Researcher: A phenylalanine sits midway along a strand at this site on our target, a bacterial nucleotidyltransferase family protein.

The target sequence is: MLRALSAAGADFLLVGAYAMAAHGVPRATGDLDIWVRPARDNAARVLRALATFGAPLGDLTAADLATPGTVFQLGLAPRRIDILTAIDGVTFETAWRRRVRGHLDDVNVPVIGRTELLRNKRVLGRPKDLVDIGLLARRPARKKRPPRRPRSRR

The starting minibinder, 76 residues long, is: MRNLTPAEQRRLEAALDRALERGDEARARRLIRRLYGMPPEDIDSYLDLHRRGYRFEPPPYIFPDGSFWPMRWRLQ

How do they meet?

Modeller: Every structure and outcome here reflects how a computational model sees the interface, and none comes from an experiment. The binder pairs its backbone with the target strand carrying that phenylalanine, F72, while its third helix forms salt bridges with target R80, D88 and R126.

Researcher: Binder R72 forms salt bridges with target D59 and D64 and hydrogen bonds to the D59 backbone. What does R72→S do?

Modeller: Computed binding goes down sharply from the start, and no reliable pose emerges. Serine is short and neutral, so it probably cannot span the two acids.

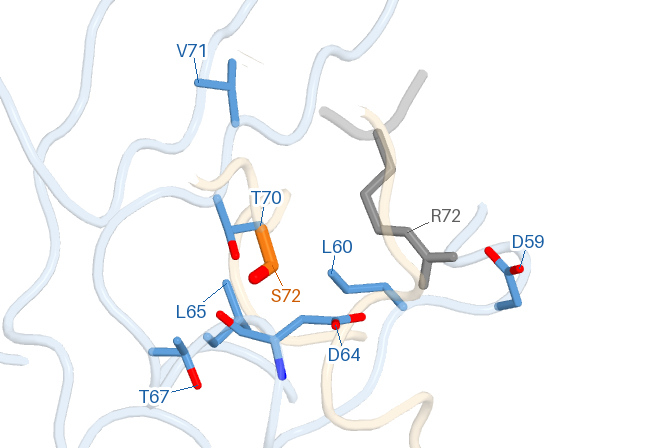
R72→S is overlaid on the earlier pose near target D59 and D64, with the old side chain gray, the new one orange and target residues blue. Throughout, dashed lines are the polar contacts of just the one model drawn; the text follows the consensus of the predictions, so the two can differ.

Researcher: Binder Y54 rests against target G69 and V71, and binder R74 pairs with target D64. What about Y54→F with R74→V?

Modeller: This variant badly underperforms the start in silico, leaving its placement uncertain. It removes both a hydroxyl and a positive charge, and either loss could be responsible.

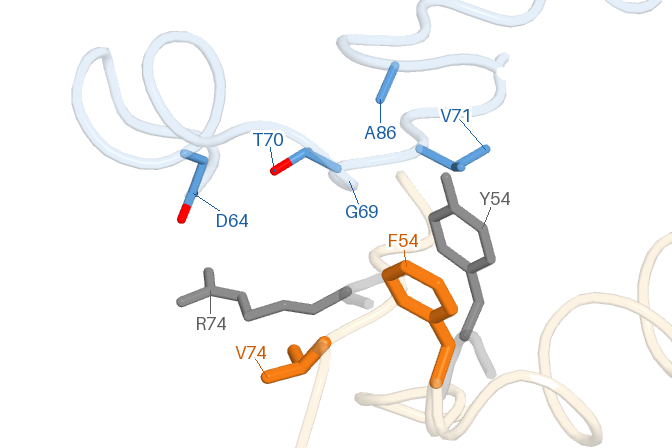
Y54→F and R74→V are shown with target D64, G69 and V71.

Researcher: Binder E41 only grazes target A77. How does E41→A fare?

Modeller: Predicted affinity is about level, so the mutation is not kept. Alanine brushes target A77 and R80, and the glutamate's charge seems to contribute little.

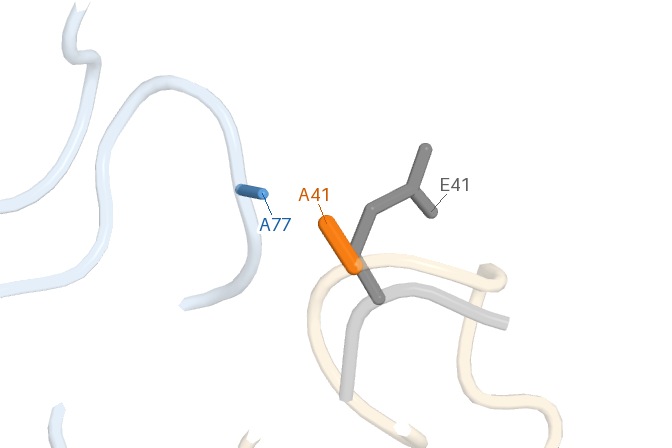
E41→A is shown beside target A77.

Researcher: Binder M71 lies against target Q73, and their backbones share a hydrogen bond. What happens with M71→N?

Modeller: It is expected to hurt greatly, and the complex has no dependable arrangement. Asparagine has the same backbone groups, so the cause may be lost nonpolar packing or a changed loop shape.

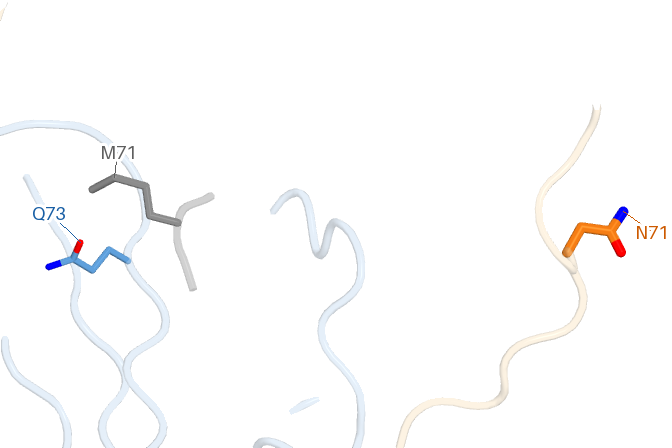
M71→N is overlaid on the earlier pose beside target Q73.

Researcher: Binder R72 and R74 both pair with target D64, and R72 also holds target D59. Suppose we combine R72→K and R74→Q?

Modeller: Predicted affinity is far lower, with no trustworthy pose, so the start remains the running best. One lysine apparently cannot replace two arginines, though the mutations' effects cannot be separated.

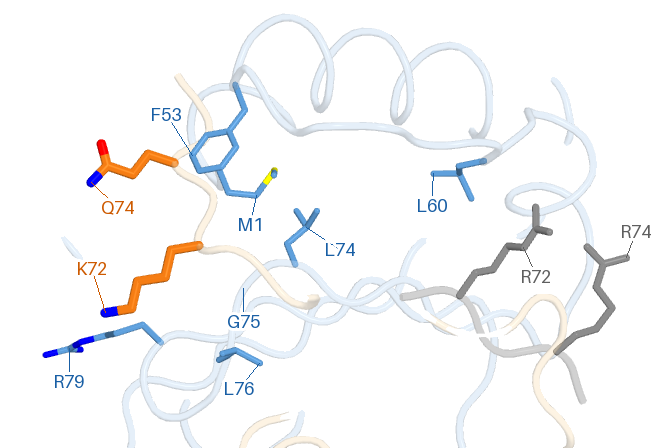
R72→K and R74→Q are overlaid on the earlier pose, with target L60, L74 and L76 among the residues drawn.

Researcher: Binder A14 has no steady target contact, while binder P70 nestles among target P56, L57, F72 and L74. What of A14→S with P70→V?

Modeller: Computed binding goes up substantially, making this the running best. S14 stays off the interface, and V70 touches target P56 and F72. Binder F68 gains contact with target P56, while binder W69 meets target Q73 and bonds backbone to backbone with target G75. Valine suits strands better than proline and may improve the pairing, but neither mutation is tested alone.

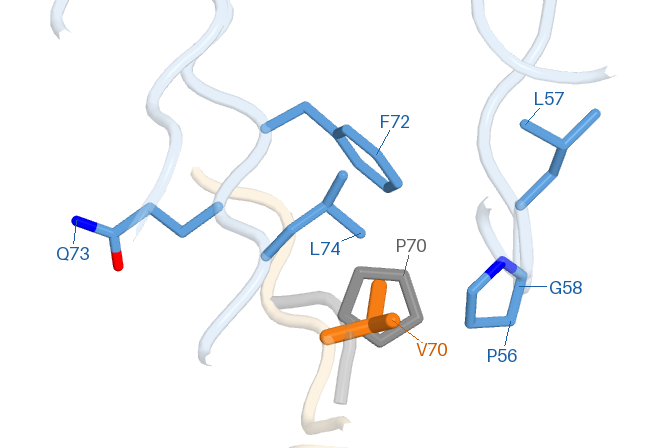
P70→V is shown among target P56, L57, F72 and L74.

Researcher: In that design, binder M71 and L75 make backbone hydrogen bonds with target Q73 and G69, respectively. How about M71→H with L75→T?

Modeller: The pair is expected to hurt severely, and the binder cannot be placed reliably. More polar side chains may unsettle the strand pairing at either position.

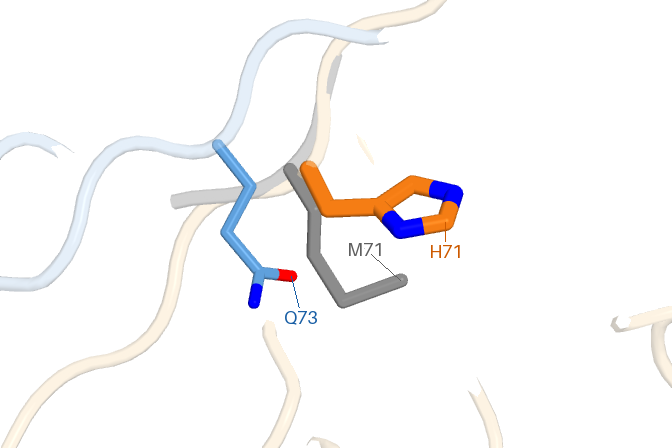
M71→H is shown beside target Q73.

Researcher: Binder V70 touches target P56 and F72, next to binder M71's bond with target Q73. What do V70→H and M71→L give?

Modeller: Computed binding goes down steeply, without a clear pose. Histidine may fit the nonpolar patch poorly, although every variant replacing M71 suffers, so leucine could also be responsible.

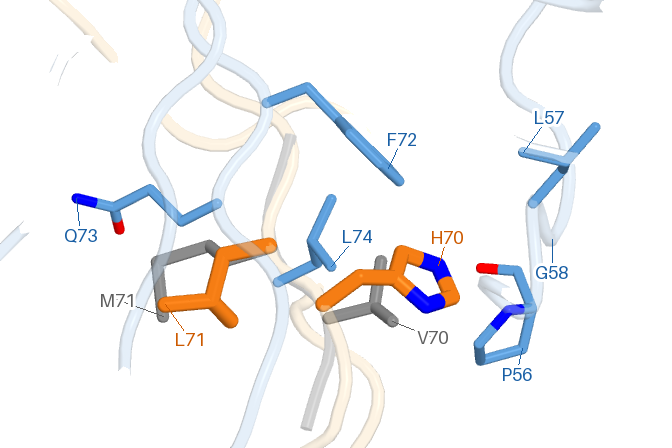
V70→H and M71→L are shown with target P56, F72 and Q73.

Researcher: Binder W73 covers target V71 and Q73, hydrogen bonding to the V71 backbone and to Q73. What follows from W73→V?

Modeller: Predicted affinity is much lower, and the docking becomes uncertain. Valine favors strands but presumably cannot replace the indole's broad surface and hydrogen bond donor.

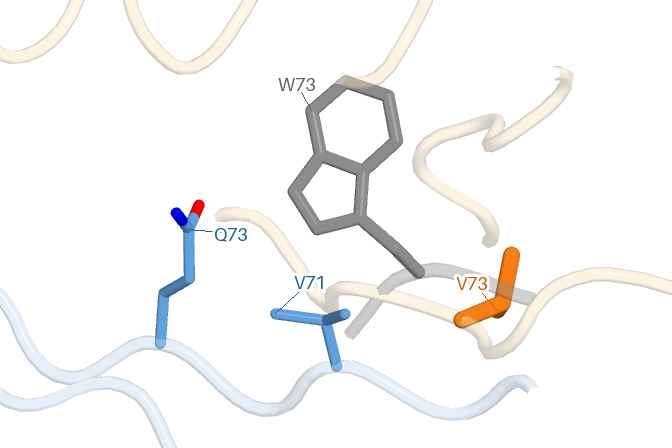
W73→V is overlaid on the earlier pose near target V71 and Q73.

Researcher: And Y54→D, where the binder's tyrosine leans on target G69 and V71?

Modeller: It underperforms heavily in silico, with no convincing pose. A small, charged side chain is probably a poor substitute for a ring against the target's valine.

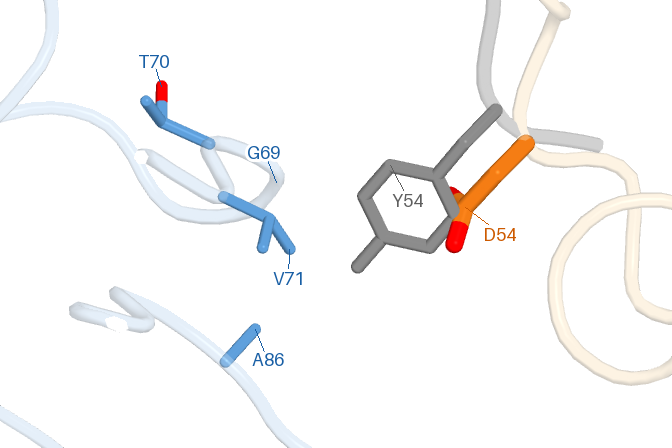
Y54→D is overlaid on the earlier pose near target G69 and V71.

Researcher: Binder D42 forms a salt bridge with target R80. How does D42→W compare?

Modeller: Computed binding is essentially unchanged, so aspartate stays. Tryptophan touches target Q73, G75 and R80, but binder W69 loses its packing against those same residues, suggesting that one ring merely displaces another.

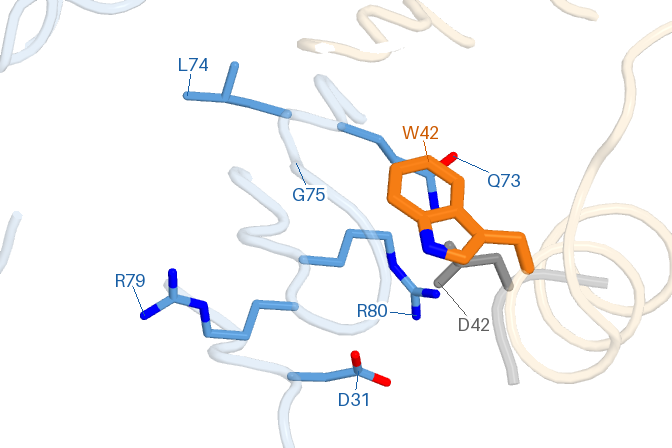
D42→W is shown with target Q73, G75 and R80.

Researcher: Binder D48 forms a salt bridge with target R126. What about D48→W?

Modeller: That is expected to hurt considerably. Tryptophan lies against target L124 and R126, while binder R52 loses its contact with L124. The added bulk seemingly cannot repay the lost charge pairing, even though binder R72 gains a salt bridge with target D59.

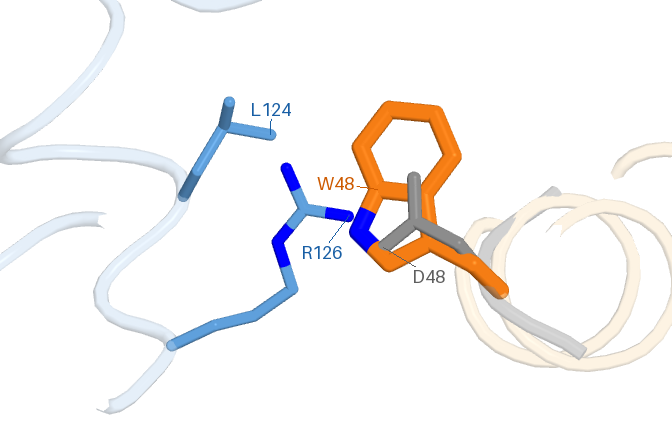
D48→W is shown beside target L124 and R126.

Researcher: Binder Y54 contacts target G69 and V71, and binder F68 contacts target P56 and L76. What comes of Y54→K with F68→L?

Modeller: Predicted affinity is far lower, and no pose is credible. Losing the tyrosine may be enough, as the aspartate variant suggests, but the leucine's share is unknown.

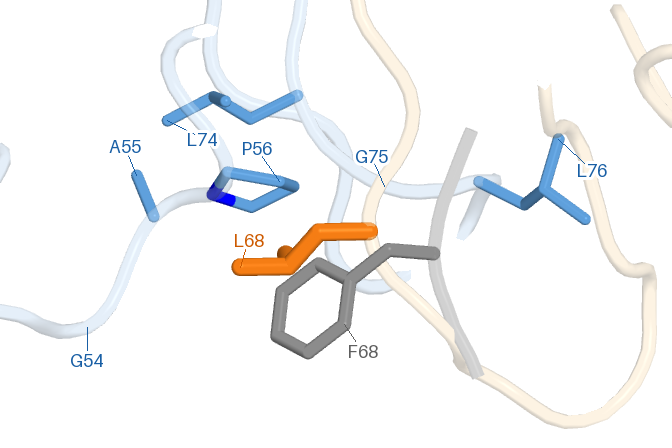
F68→L is shown near target P56 and L76.

Researcher: Back at binder W73, lying across target V71 and Q73, what does W73→L do?

Modeller: Computed binding goes down a long way, leaving the interface unresolved. Together with the valine result, this suggests that hydrophobicity alone is insufficient here.

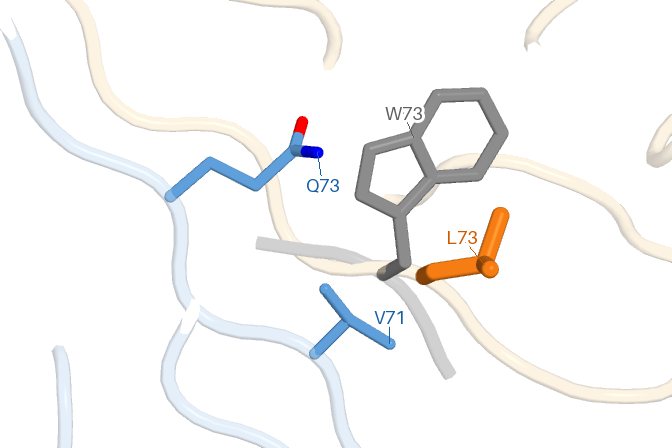
W73→L is shown with target V71 and Q73.

Researcher: Binder F63 touches target P56. How does F63→L perform?

Modeller: It roughly ties the running best in silico and is not carried forward. Leucine makes no lasting target contact, so that touch appears dispensable.

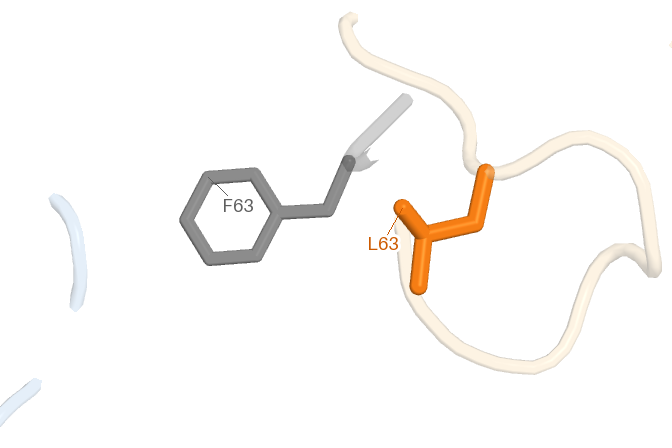
F63→L is shown with the old binder overlaid on the new pose.

Researcher: What about V70→Q, where the binder's valine meets target P56 and F72?

Modeller: Predicted affinity is lower. Glutamine keeps target F72 but loses P56, and binder R72 slips away from target L60. A compact nonpolar side chain likely fits better than a flexible polar one.

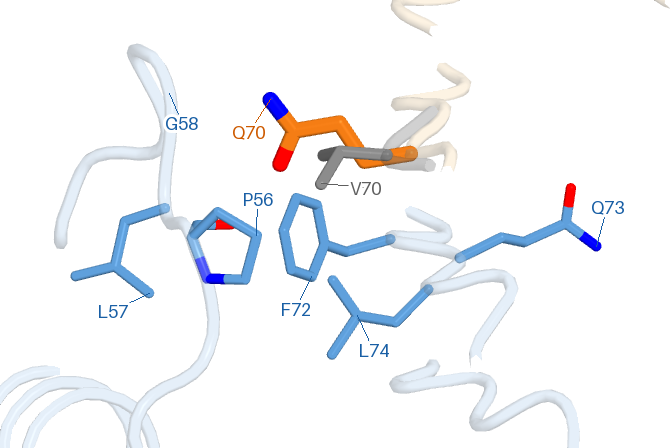
V70→Q is shown near target P56 and F72.

Researcher: Binder E13, in the first helix, makes no steady target contact. What happens with E13→D?

Modeller: It outperforms the running best in silico and replaces it. D13 also stays off the interface, but binder V70 gains target L74, and binder R74 touches target T70 and hydrogen bonds to the backbone of target G69. The contacts do not explain how this remote mutation acts.

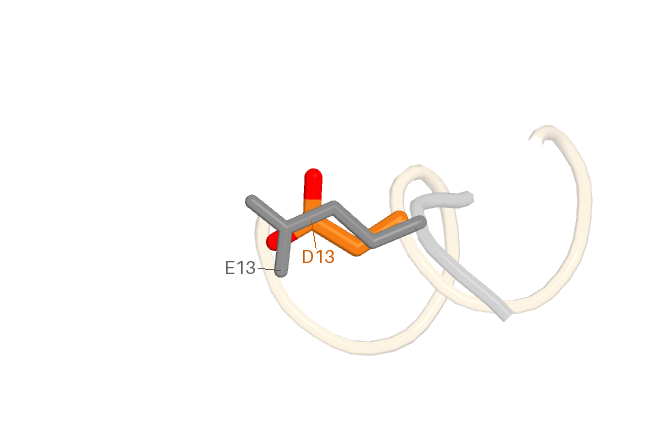
E13→D is shown with no target residue close enough to draw.

Researcher: Binder W69 now touches target Q73, G75 and R80, with a backbone bond to G75. What does W69→V give?

Modeller: Computed binding goes up, and this becomes the running best. V69 settles against target P56, F72 and L74. Binder F68 leaves target P56 and takes over the bond to target G75, while binder V70 pairs with target Q73 and binder M71 meets target L57, G58 and F72. The strand appears to shift by one residue, seating the new valine in the nonpolar patch.

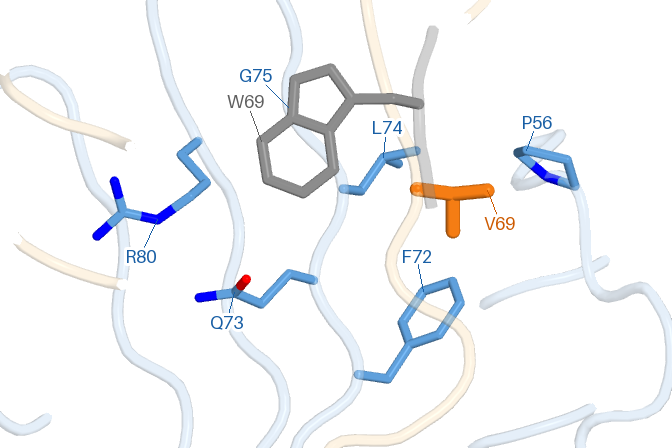
W69→V is shown with target P56, F72, L74 and G75.

Researcher: Binder R51 only skims target R126. How does R51→F fare?

Modeller: It is expected to hurt markedly, so arginine stays. Phenylalanine finds no steady target partner. Binder F68 returns to target P56 and loses its bond to target G75, and binder E41 loses a hydrogen bond to target R80. Removing a like charge might seem attractive, but the mutation may disturb the interface indirectly.

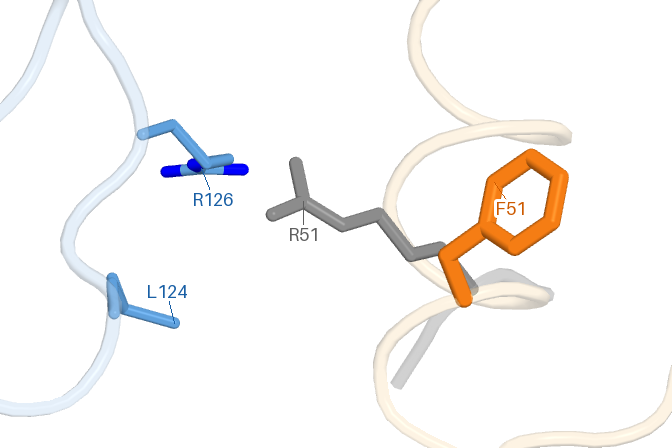
R51→F is shown near target L124 and R126.

Researcher: Which design comes out best overall?

Modeller: The one carrying E13→D, A14→S, W69→V and P70→V, whose predicted affinity is far higher than the start's.

Its sequence is: MRNLTPAEQRRLDSALDRALERGDEARARRLIRRLYGMPPEDIDSYLDLHRRGYRFEPPPYIFPDGSFVVMRWRLQ

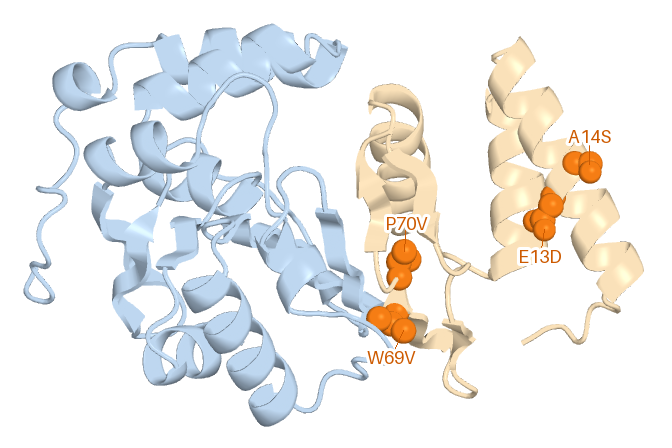
The final complex shows the target in pale blue and the binder in pale orange, with side chains that differ from the start as orange spheres.

Researcher: What does this target want from a binder?

Modeller: The predictions favor backbone pairing from binder F68, V70, W73 and L75 to target G75, Q73, V71 and G69, respectively. Around target F72, they favor compact valines at binder positions 69 and 70, with methionine at 71. They also favor the binder's aromatic W73 and Y54 over target V71, its R72 between target D59 and D64, and its acidic D48 facing target R126. Binder R52 pairs with target D88, though that is untested.

The mutations to avoid in the binder are those that shrink W73 or R72, put polar residues at 70 or 71, charge position 54, or add aromatic bulk at 48 or 51. Binder R74 is worth keeping on weaker evidence, since it changes only alongside other residues. Binder positions 41, 42 and 63 look tolerant, but the replacements tried there bring no predicted gain.